Q: The target is the carrier domain of mitochondrial acyl carrier protein from Saccharomyces cerevisiae: DQVSQRVIDVIKAFDKNSPNIANKQISSDTQFHKDLGLDSLDTVELLVAIEEEFDIEIPDKVADELRSVGETVDYIASNP

The starting nanobody, numbered sequentially, is: DVQLVESGGGSVQAGGSLRLSCAASGKGVRILILGWFRQAPGKEREGVAAGRTKGGRTYYADSVKGRFTVSLDNAENTVYLQMNSLKPEDTALYYCAALTVRRDPGGRRIHEKYWGQGTQVTVSS

Structure prediction before any mutation:
Amino acid sequence: DQVSQRVIDVIKAFDKNSPNIANKQISSDTQFHKDLGLDSLDTVELLVAIEEEFDIEIPDKVADELRSVGETVDYIASNP
Amino acid sequence: DVQLVESGGGSVQAGGSLRLSCAASGKGVRILILGWFRQAPGKEREGVAAGRTKGGRTYYADSVKGRFTVSLDNAENTVYLQMNSLKPEDTALYYCAALTVRRDPGGRRIHEKYWGQGTQVTVSS
């Protein structure tokens, strides 16, 4: 859907030259650390970019628990 | 585009301190995060510390908590990294990085990450 595609677009644009992202198929099951190789600081940066994209705020406690594309999409859809 | 200018690297004995700085500049972009990554020879690049420009929150890798302090000067778009109690395993090329947002002519947000050239930090025993 549109939320999922916008999240995926942010991820791809965020780190297009990384070998962990550039050639990967990204889906809701994609995990930031396991599948994309993002460390904790990378994930913070990604989630900040997502907050900016959707004009939302993700509380730090929630952000610490978001580990995958799908979890992030679900949060955004539940917190417009 | 965005330009990042790092300074402050060098050599120091274990237990010593260094302070890195990075000035960011760019037209038509908003900087969301300024921070530091490092890469030791033969290892993958890892995040060290960063500051968010909105609200001033800071983030640290577990390996540097309590020893390193990141700070931002939003008026100067400058990020600093105070590195205390340095260890030989802190030896690496330290990169400044900026997460930015800008809008294209159609109004879409474009998110980009920019990297500096790196400044060497060497910690001897």
């Amino acid at each position: 859907d549109q939320v999922s595609q916008r999240v995926i677009d942010v991820i791809k644009a965020f780190d297009k030259n990384s070998p962990n992202i550039a050639n990967k198929q990204i889906s809701s099951d994609t995990q930031f650390h396991k599948d994309l190789g993002l460390d904790s600081l990378d994930t913070v940066e990604l989630l900040v970019a997502i907050e900016e994209e959707f004009d939302i705020e993700i509380p730090d406690k929630v952000a610490d628990e978001l580990r995958s594309v799908g979890e992030t999409v679900d949060y955004i859809a539940s917190n417009p | 585009d965005v330009q990042l200018v790092e300074s402050g690297g060098g050599s120091v004995q274990a237990g010593g301190s260094l302070r890195l700085s990075c000035a960011a500049s760019g037209k038509g972009v908003r900087i969301l995060i300024l921070g530091w990554f490092r890469q030791a020879p033969g290892k993958e690049r890892e995040g060290v510390a960063a500051g968010r420009t909105k609200g001033g929150r800071t983030y640290y890798a577990d390996s540097v908590k309590g020893r390193f302090t990141v700070s931002l000067d939003n008026a100067e778009n400058t990020v600093y990294l105070q590195m205390n109690s340095l260890k030989p395993e802190d030896t690496a090329l330290y990169y400044c990085a900026a997460l930015t947002v800008r809008r294209d002519p159609g109004g879409r947000r474009i998110h980009e990450k920019y990297w500096g050239q790196g400044t060497q930090v060497t910690v001897s025993s």

A: Every structure and outcome here is a computed prediction, with no binding measurements behind it.

Q: The first round is R30P+R109K. Binder Arg30 forms a salt bridge with target Glu52, while Arg109 bridges to target Asp55 and hydrogen-bonds to the Glu52 and Glu53 backbone. How does this compare with the start?

A: It probably underperforms. Lys109 bridges to Glu52 and Asp55, but Pro30 finds no steady partner. The lost CDR1 charge, or proline's rigidity, may be responsible.

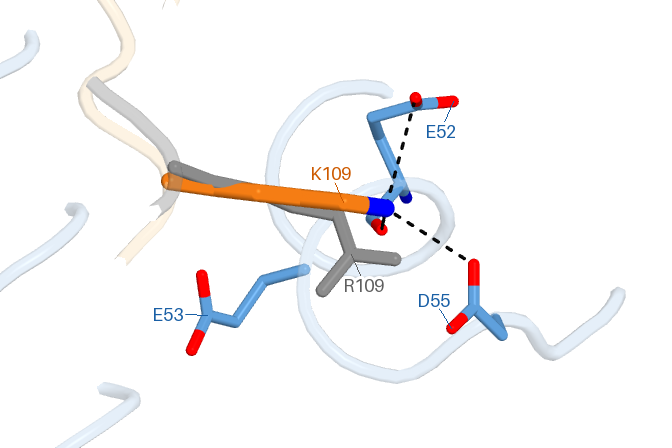
R109K is shown with the old side chain gray, the new one orange, and target Glu52, Glu53 and Asp55 blue. Dashes in these pictures mark polar contacts in a single prediction; the description keeps to bonds found in a majority of the models.

Q: In CDR2, Ala50 touches target Leu41 and Arg57 pairs with target Asp60. Would A50Y+R57S hurt binding?

A: Yes, it's predicted to hurt. Tyr50 keeps Leu41 and hydrogen-bonds to target Glu45, but Ser57 only grazes Asp60. The new bond may not repay the lost salt bridge.

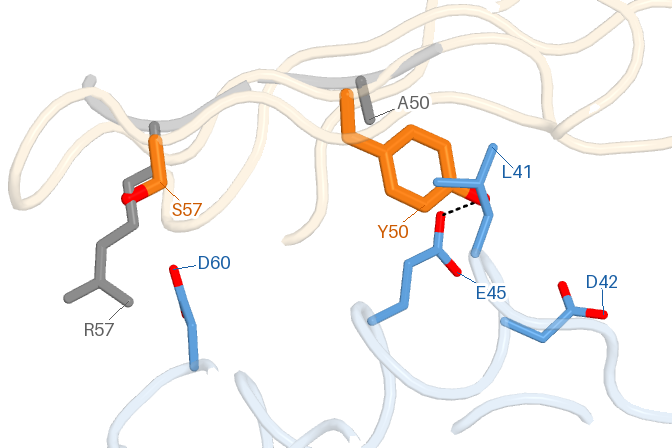
A50Y+R57S is shown with target Leu41, Glu45 and Asp60.

Q: Binder Leu32 rests on target Val48 and Glu52, and Leu99 on target Phe14, Glu45 and Ala49. Could L32F+L99M tighten the hold?

A: No, a looser hold is expected. Phe32 adds Ala49, but Met99 retains only Phe14, suggesting that the leucines fit this helical surface better together.

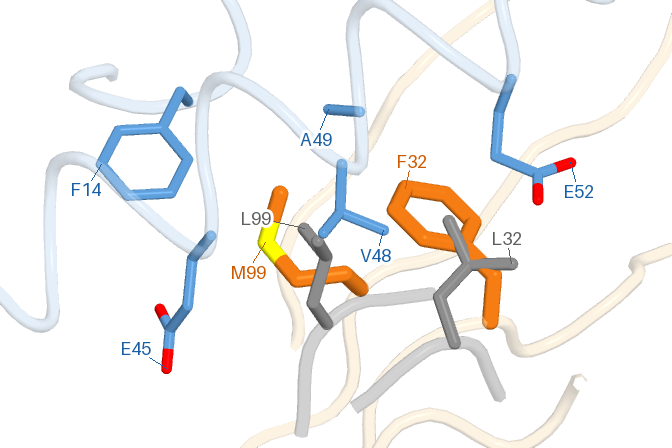
L32F+L99M appears beside target Phe14, Val48, Ala49 and Glu52.

Q: How does L32F+H111R compare with the parent sequence? Besides Leu32, it replaces CDR3's His111, which contacts target Val10, Ala49 and Glu52 and hydrogen-bonds to Glu53.

A: It probably underperforms by a wide margin. No reliable binding arrangement emerges, so there are no contacts to explain the drop.

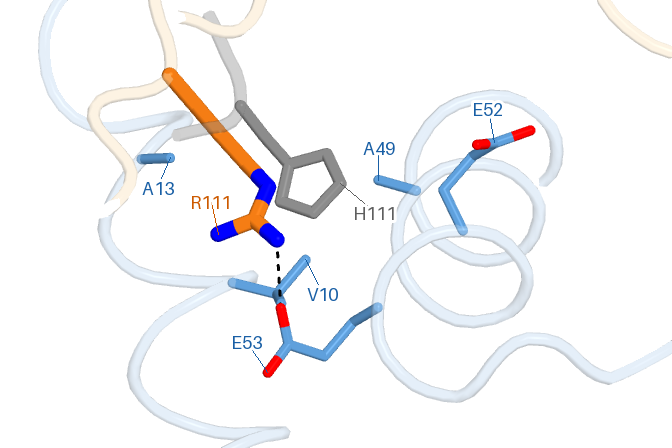
H111R is drawn with target Val10, Ala49, Glu52 and Glu53.

Q: Binder Ile33 lies against target Glu45 and Val48, and Val101 against target Glu52. Would I33V+V101I weaken binding?

A: No, likely no real effect, and the parent sequence stays. Val33 keeps both partners and Ile101 brushes Glu52. Both substitutions preserve branched, nonpolar chemistry, which may explain the tolerance.

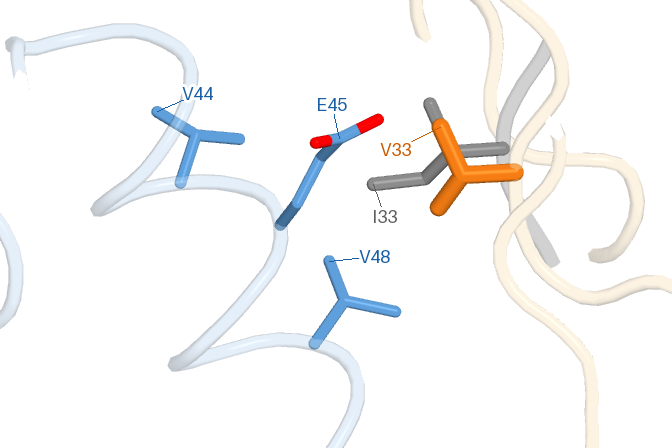
I33V is shown near target Glu45 and Val48.

Q: Could R57M+Y59K give a tighter hold? Binder Arg57 pairs with target Asp60, and Tyr59 covers target Leu41 and Val44.

A: No, the prediction is far worse, and the binder cannot be placed with confidence. Removing a charge beside an acid while adding one beside nonpolar residues is a plausible cause.

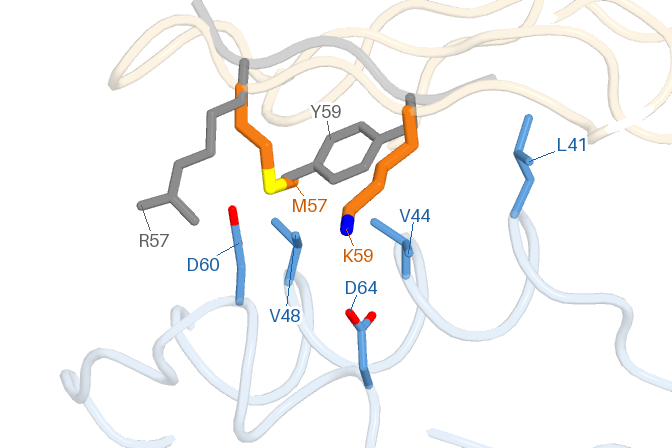
R57M+Y59K appears with target Leu41, Val44 and Asp60.

Q: How does L32M+Y59W fare, given that binder Leu32 meets target Val48 and Glu52, and Tyr59 meets target Leu41 and Val44?

A: It probably falls short of the parent sequence. Those contacts survive, and Trp59 adds target Ser40. However, CDR3 loses packing against target Phe14, Ala49 and Glu53, so the substitutions may shift how the binder sits.

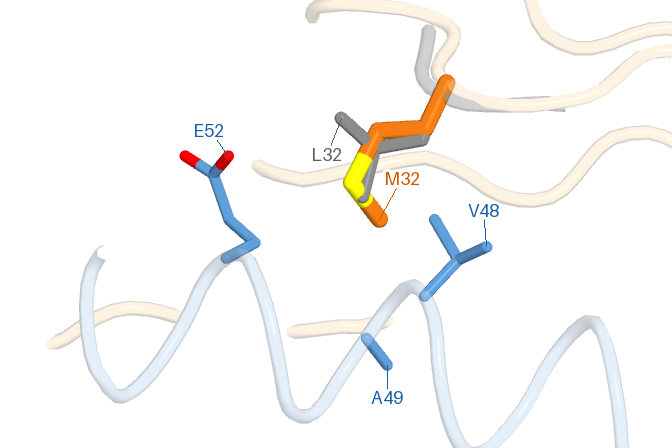
L32M is drawn beside target Val48, Ala49 and Glu52.

Q: Would Y59V+R109G hurt? It replaces the ring over target Leu41 and Val44 and the arginine reaching target Glu52, Glu53 and Asp55.

A: Yes, it's predicted to hurt badly. Val59 keeps both partners, while Gly109 hardly reaches Glu53. A more flexible CDR3 and a smaller side chain at 59 could both contribute.

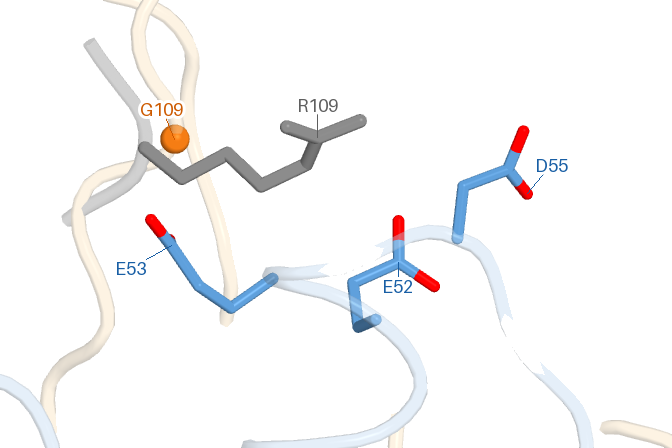
R109G is shown with target Glu52, Glu53 and Asp55.

Q: In CDR3, Leu99 touches target Phe14, Glu45 and Ala49, and Val101 touches target Glu52. Could L99M+V101K strengthen the grip?

A: No, the modelled grip is weaker. Lys101 gains a salt bridge to Glu52, but Met99 loses Glu45. Poorer packing by methionine may outweigh the new charge pair.

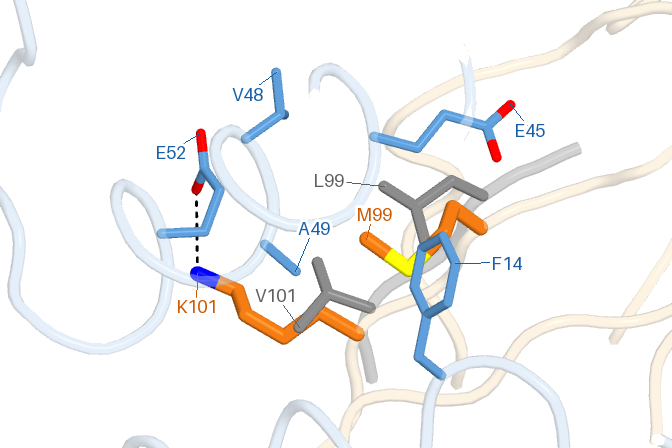
L99M+V101K appears with target Phe14, Glu45, Ala49 and Glu52.

Q: Binder Lys113 leans on target Phe14 and forms salt bridges with Asp42 and Glu45. How does K113Y compare with the parent sequence?

A: It probably does worse. Tyr113 packs against Glu45 and hydrogen-bonds to it, but both salt bridges and the Phe14 contact disappear. This lone substitution suggests that the two acids favor a positive partner.

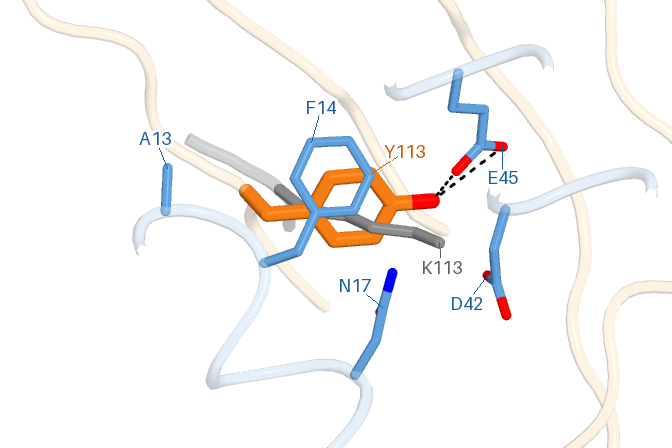
K113Y is drawn with target Phe14, Asp42 and Glu45.

Q: Would R109L+K113R do harm? Binder Arg109 bridges to target Asp55, and Lys113 to target Asp42 and Glu45.

A: No, likely little changes, so neither is kept. Leu109 loses its bridge, while Arg113 keeps both of lysine's and adds target Asp15. A gain may offset a loss, or both may matter little.

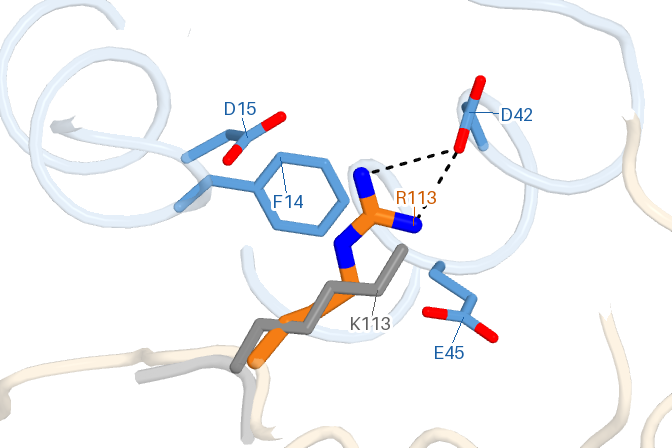
K113R is shown among target Phe14, Asp15, Asp42 and Glu45.

Q: Binder Arg57 both packs against target Asp60 and pairs with its charge. Could R57K tighten the hold?

A: Yes, a tighter hold is predicted, and R57K enters the parent sequence. Lys57 keeps the salt bridge without the packing. Charge appears sufficient here, though the contacts don't explain why lysine does better.

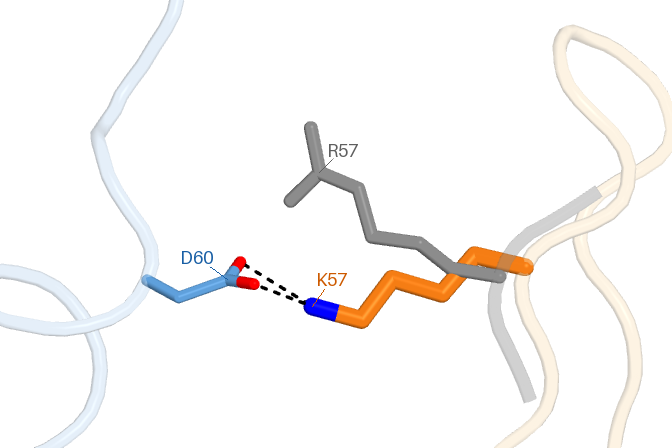
R57K appears beside target Asp60.

Q: How does R109K+H111F compare with this new parent sequence? Binder Arg109 now bridges to target Glu52 and Asp55 but lies near target Arg6. Binder His111 contacts target Val10, Ala49, Glu52 and Glu53.

A: It probably does better, and both substitutions carry forward. Phe111 keeps all four partners without histidine's hydrogen bond, so a nonpolar ring may suit the Val10 and Ala49 patch. Lys109 retains Asp55 and may ease repulsion from Arg6. Their contributions can't be separated.

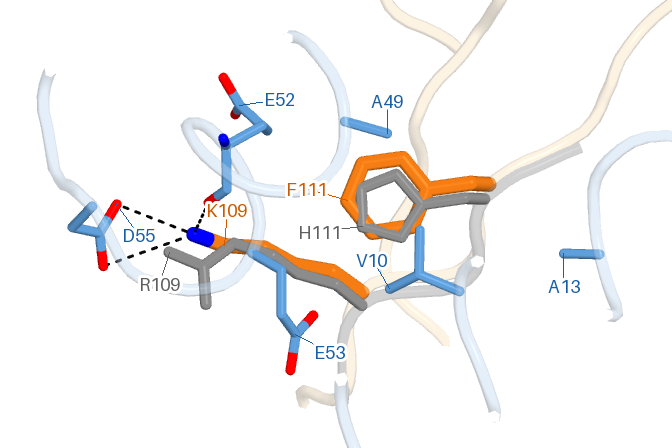
R109K+H111F is drawn with target Val10, Ala49, Glu52, Glu53 and Asp55.

Q: Binder Ile33 touches target Glu45 and Val48, and Tyr59 now touches just target Val44. Would I33Y+Y59K hurt?

A: Yes, weaker binding is expected. Tyr33 trades Val48 for Val44, and Lys59 lies on target Leu41 and Val44. Binder Phe37 and Ala50 lose Leu41, perhaps displaced by the bulky ring or by a charge on this nonpolar patch.

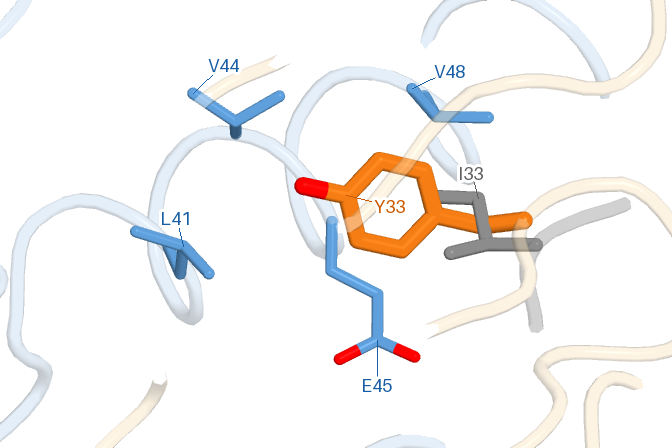
I33Y is shown with target Leu41, Val44, Glu45 and Val48.

Q: Could L99Y+K109T improve the hold? Binder Leu99 currently contacts target Phe14 and Glu45, while Lys109 engages target Glu52 and Asp55.

A: No, a much looser hold is predicted. Tyr99 adds target Ala49, but Thr109 only skims target Glu53, and binder Phe37 and Ala50 again lose their packing. Crowding at 99 may compound the lost contacts at 109.

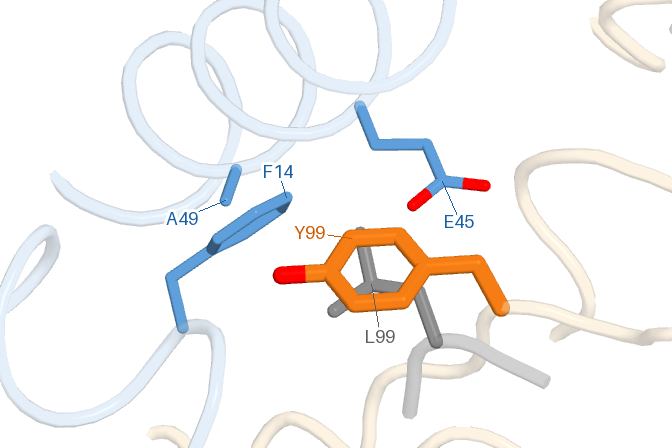
L99Y appears with target Phe14, Glu45 and Ala49.

Q: How does K109N alone fare, replacing the lysine that bonds to target Asp55 and the Glu52 backbone?

A: It probably matches the parent sequence, which keeps Lys109. Asn109 hydrogen-bonds to target Glu53 instead, so the Asp55 salt bridge seems dispensable.

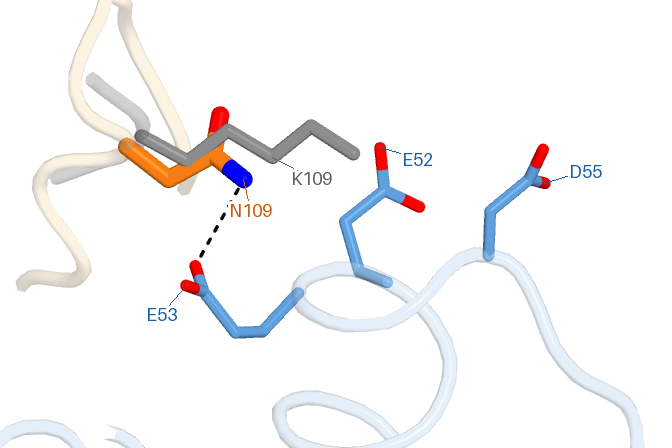
K109N is drawn near target Glu52, Glu53 and Asp55.

Q: Would I33M+V101K weaken binding? Binder Ile33 sits on target Glu45 and Val48, and Val101 on target Glu52.

A: No, it should actually help, according to the prediction, and both join the parent sequence. Met33 keeps the same partners, Lys101 forms a salt bridge with Glu52, and binder Leu99 gains target Val48 and Ala49. Charge pairing and adaptable packing may both contribute, though V101K was no net help alongside L99M.

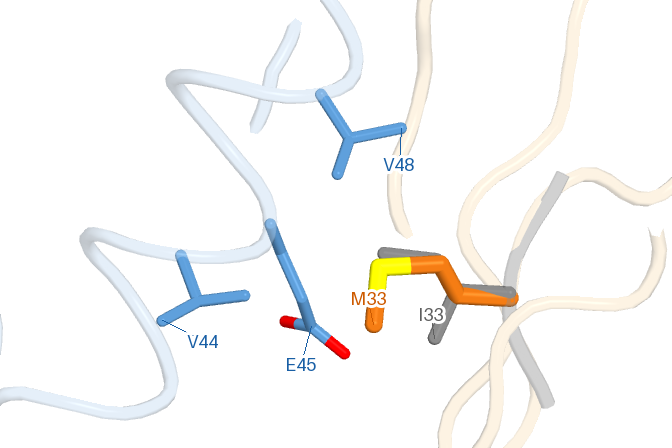
I33M is shown beside target Val44, Glu45 and Val48.

Q: Binder Tyr59 rests on target Val44. Could Y59F give a firmer hold?

A: No, the computed hold stays similar, and Tyr59 remains. Phe59 makes the same contact, suggesting that the hydroxyl adds little.

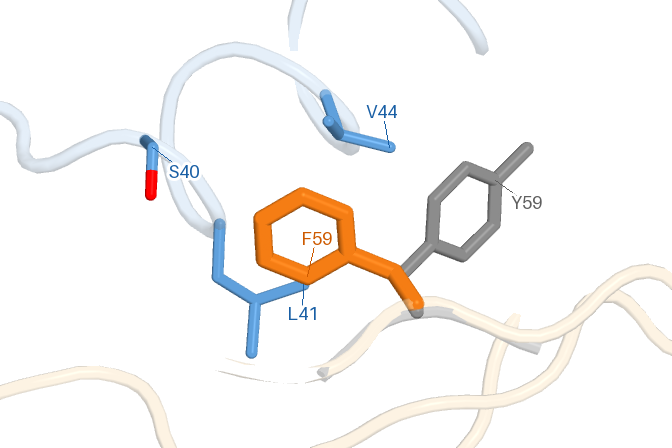
Y59F appears with target Ser40, Leu41 and Val44.

Q: Binder Leu99 now touches target Phe14, Glu45, Val48 and Ala49. How does L99Y alone compare with the parent sequence?

A: It probably underperforms. Tyr99 loses Val48, binder Phe37 loses target Asp42 and Glu45, and binder Phe111 loses target Val10. Despite new contacts elsewhere, the ring seems too large to let the surrounding interface settle.

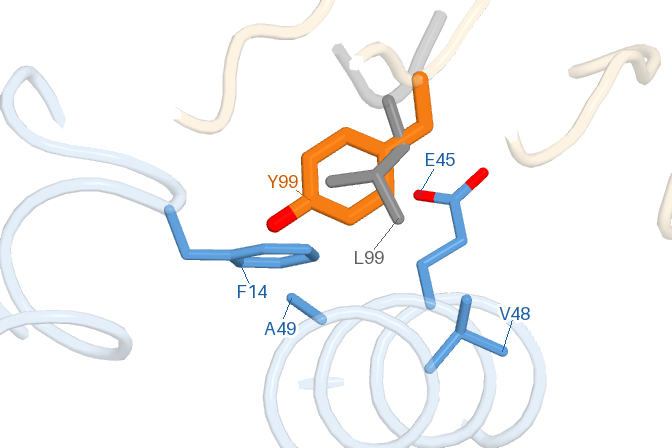
L99Y is drawn with target Phe14, Glu45, Val48 and Ala49.

Q: Which design comes out best overall?

A: The one carrying I33M+R57K+V101K+R109K+H111F, which has a confidently modelled interface and is predicted to be far better than the start: DVQLVESGGGSVQAGGSLRLSCAASGKGVRILMLGWFRQAPGKEREGVAAGRTKGGKTYYADSVKGRFTVSLDNAENTVYLQMNSLKPEDTALYYCAALTKRRDPGGRKIFEKYWGQGTQVTVSS

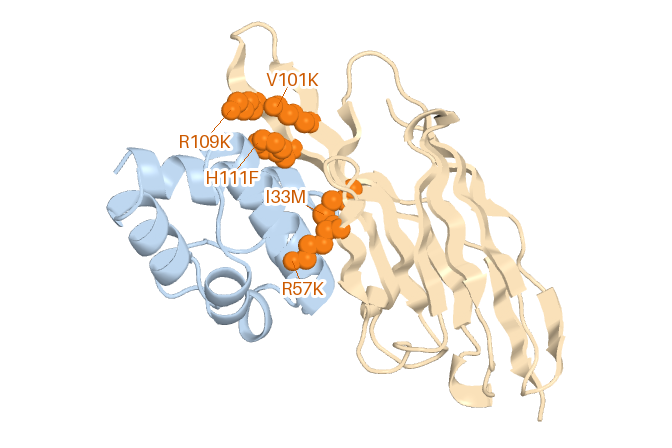
The final complex shows the target in pale blue and the binder in pale orange, with substituted side chains as orange spheres.

Q: What does this target want from a binder?

A: The predictions favor well-fitted nonpolar packing surrounded by positive charges. For packing, they favor binder Leu99 against target Phe14, Val48 and Ala49, Phe111 against target Val10 and Ala49, and Met33 against target Val48. Tyrosine or phenylalanine at binder position 59 covers target Val44, while binder Phe37 and Ala50 cover target Leu41.

For charge, they favor binder lysines at 57 for target Asp60, at 101 for Glu52, and at 113 for Asp42 and Glu45, with binder Arg30 also meeting Glu52. Binder position 109 accepts lysine or asparagine.

They disfavor tyrosine at 99 or 113. Less certainly, because these substitutions come in pairs, they also disfavor methionine at 99, replacing Leu32, removing the charge at 57, putting a positive charge at 59 or 111, and glycine or threonine at 109.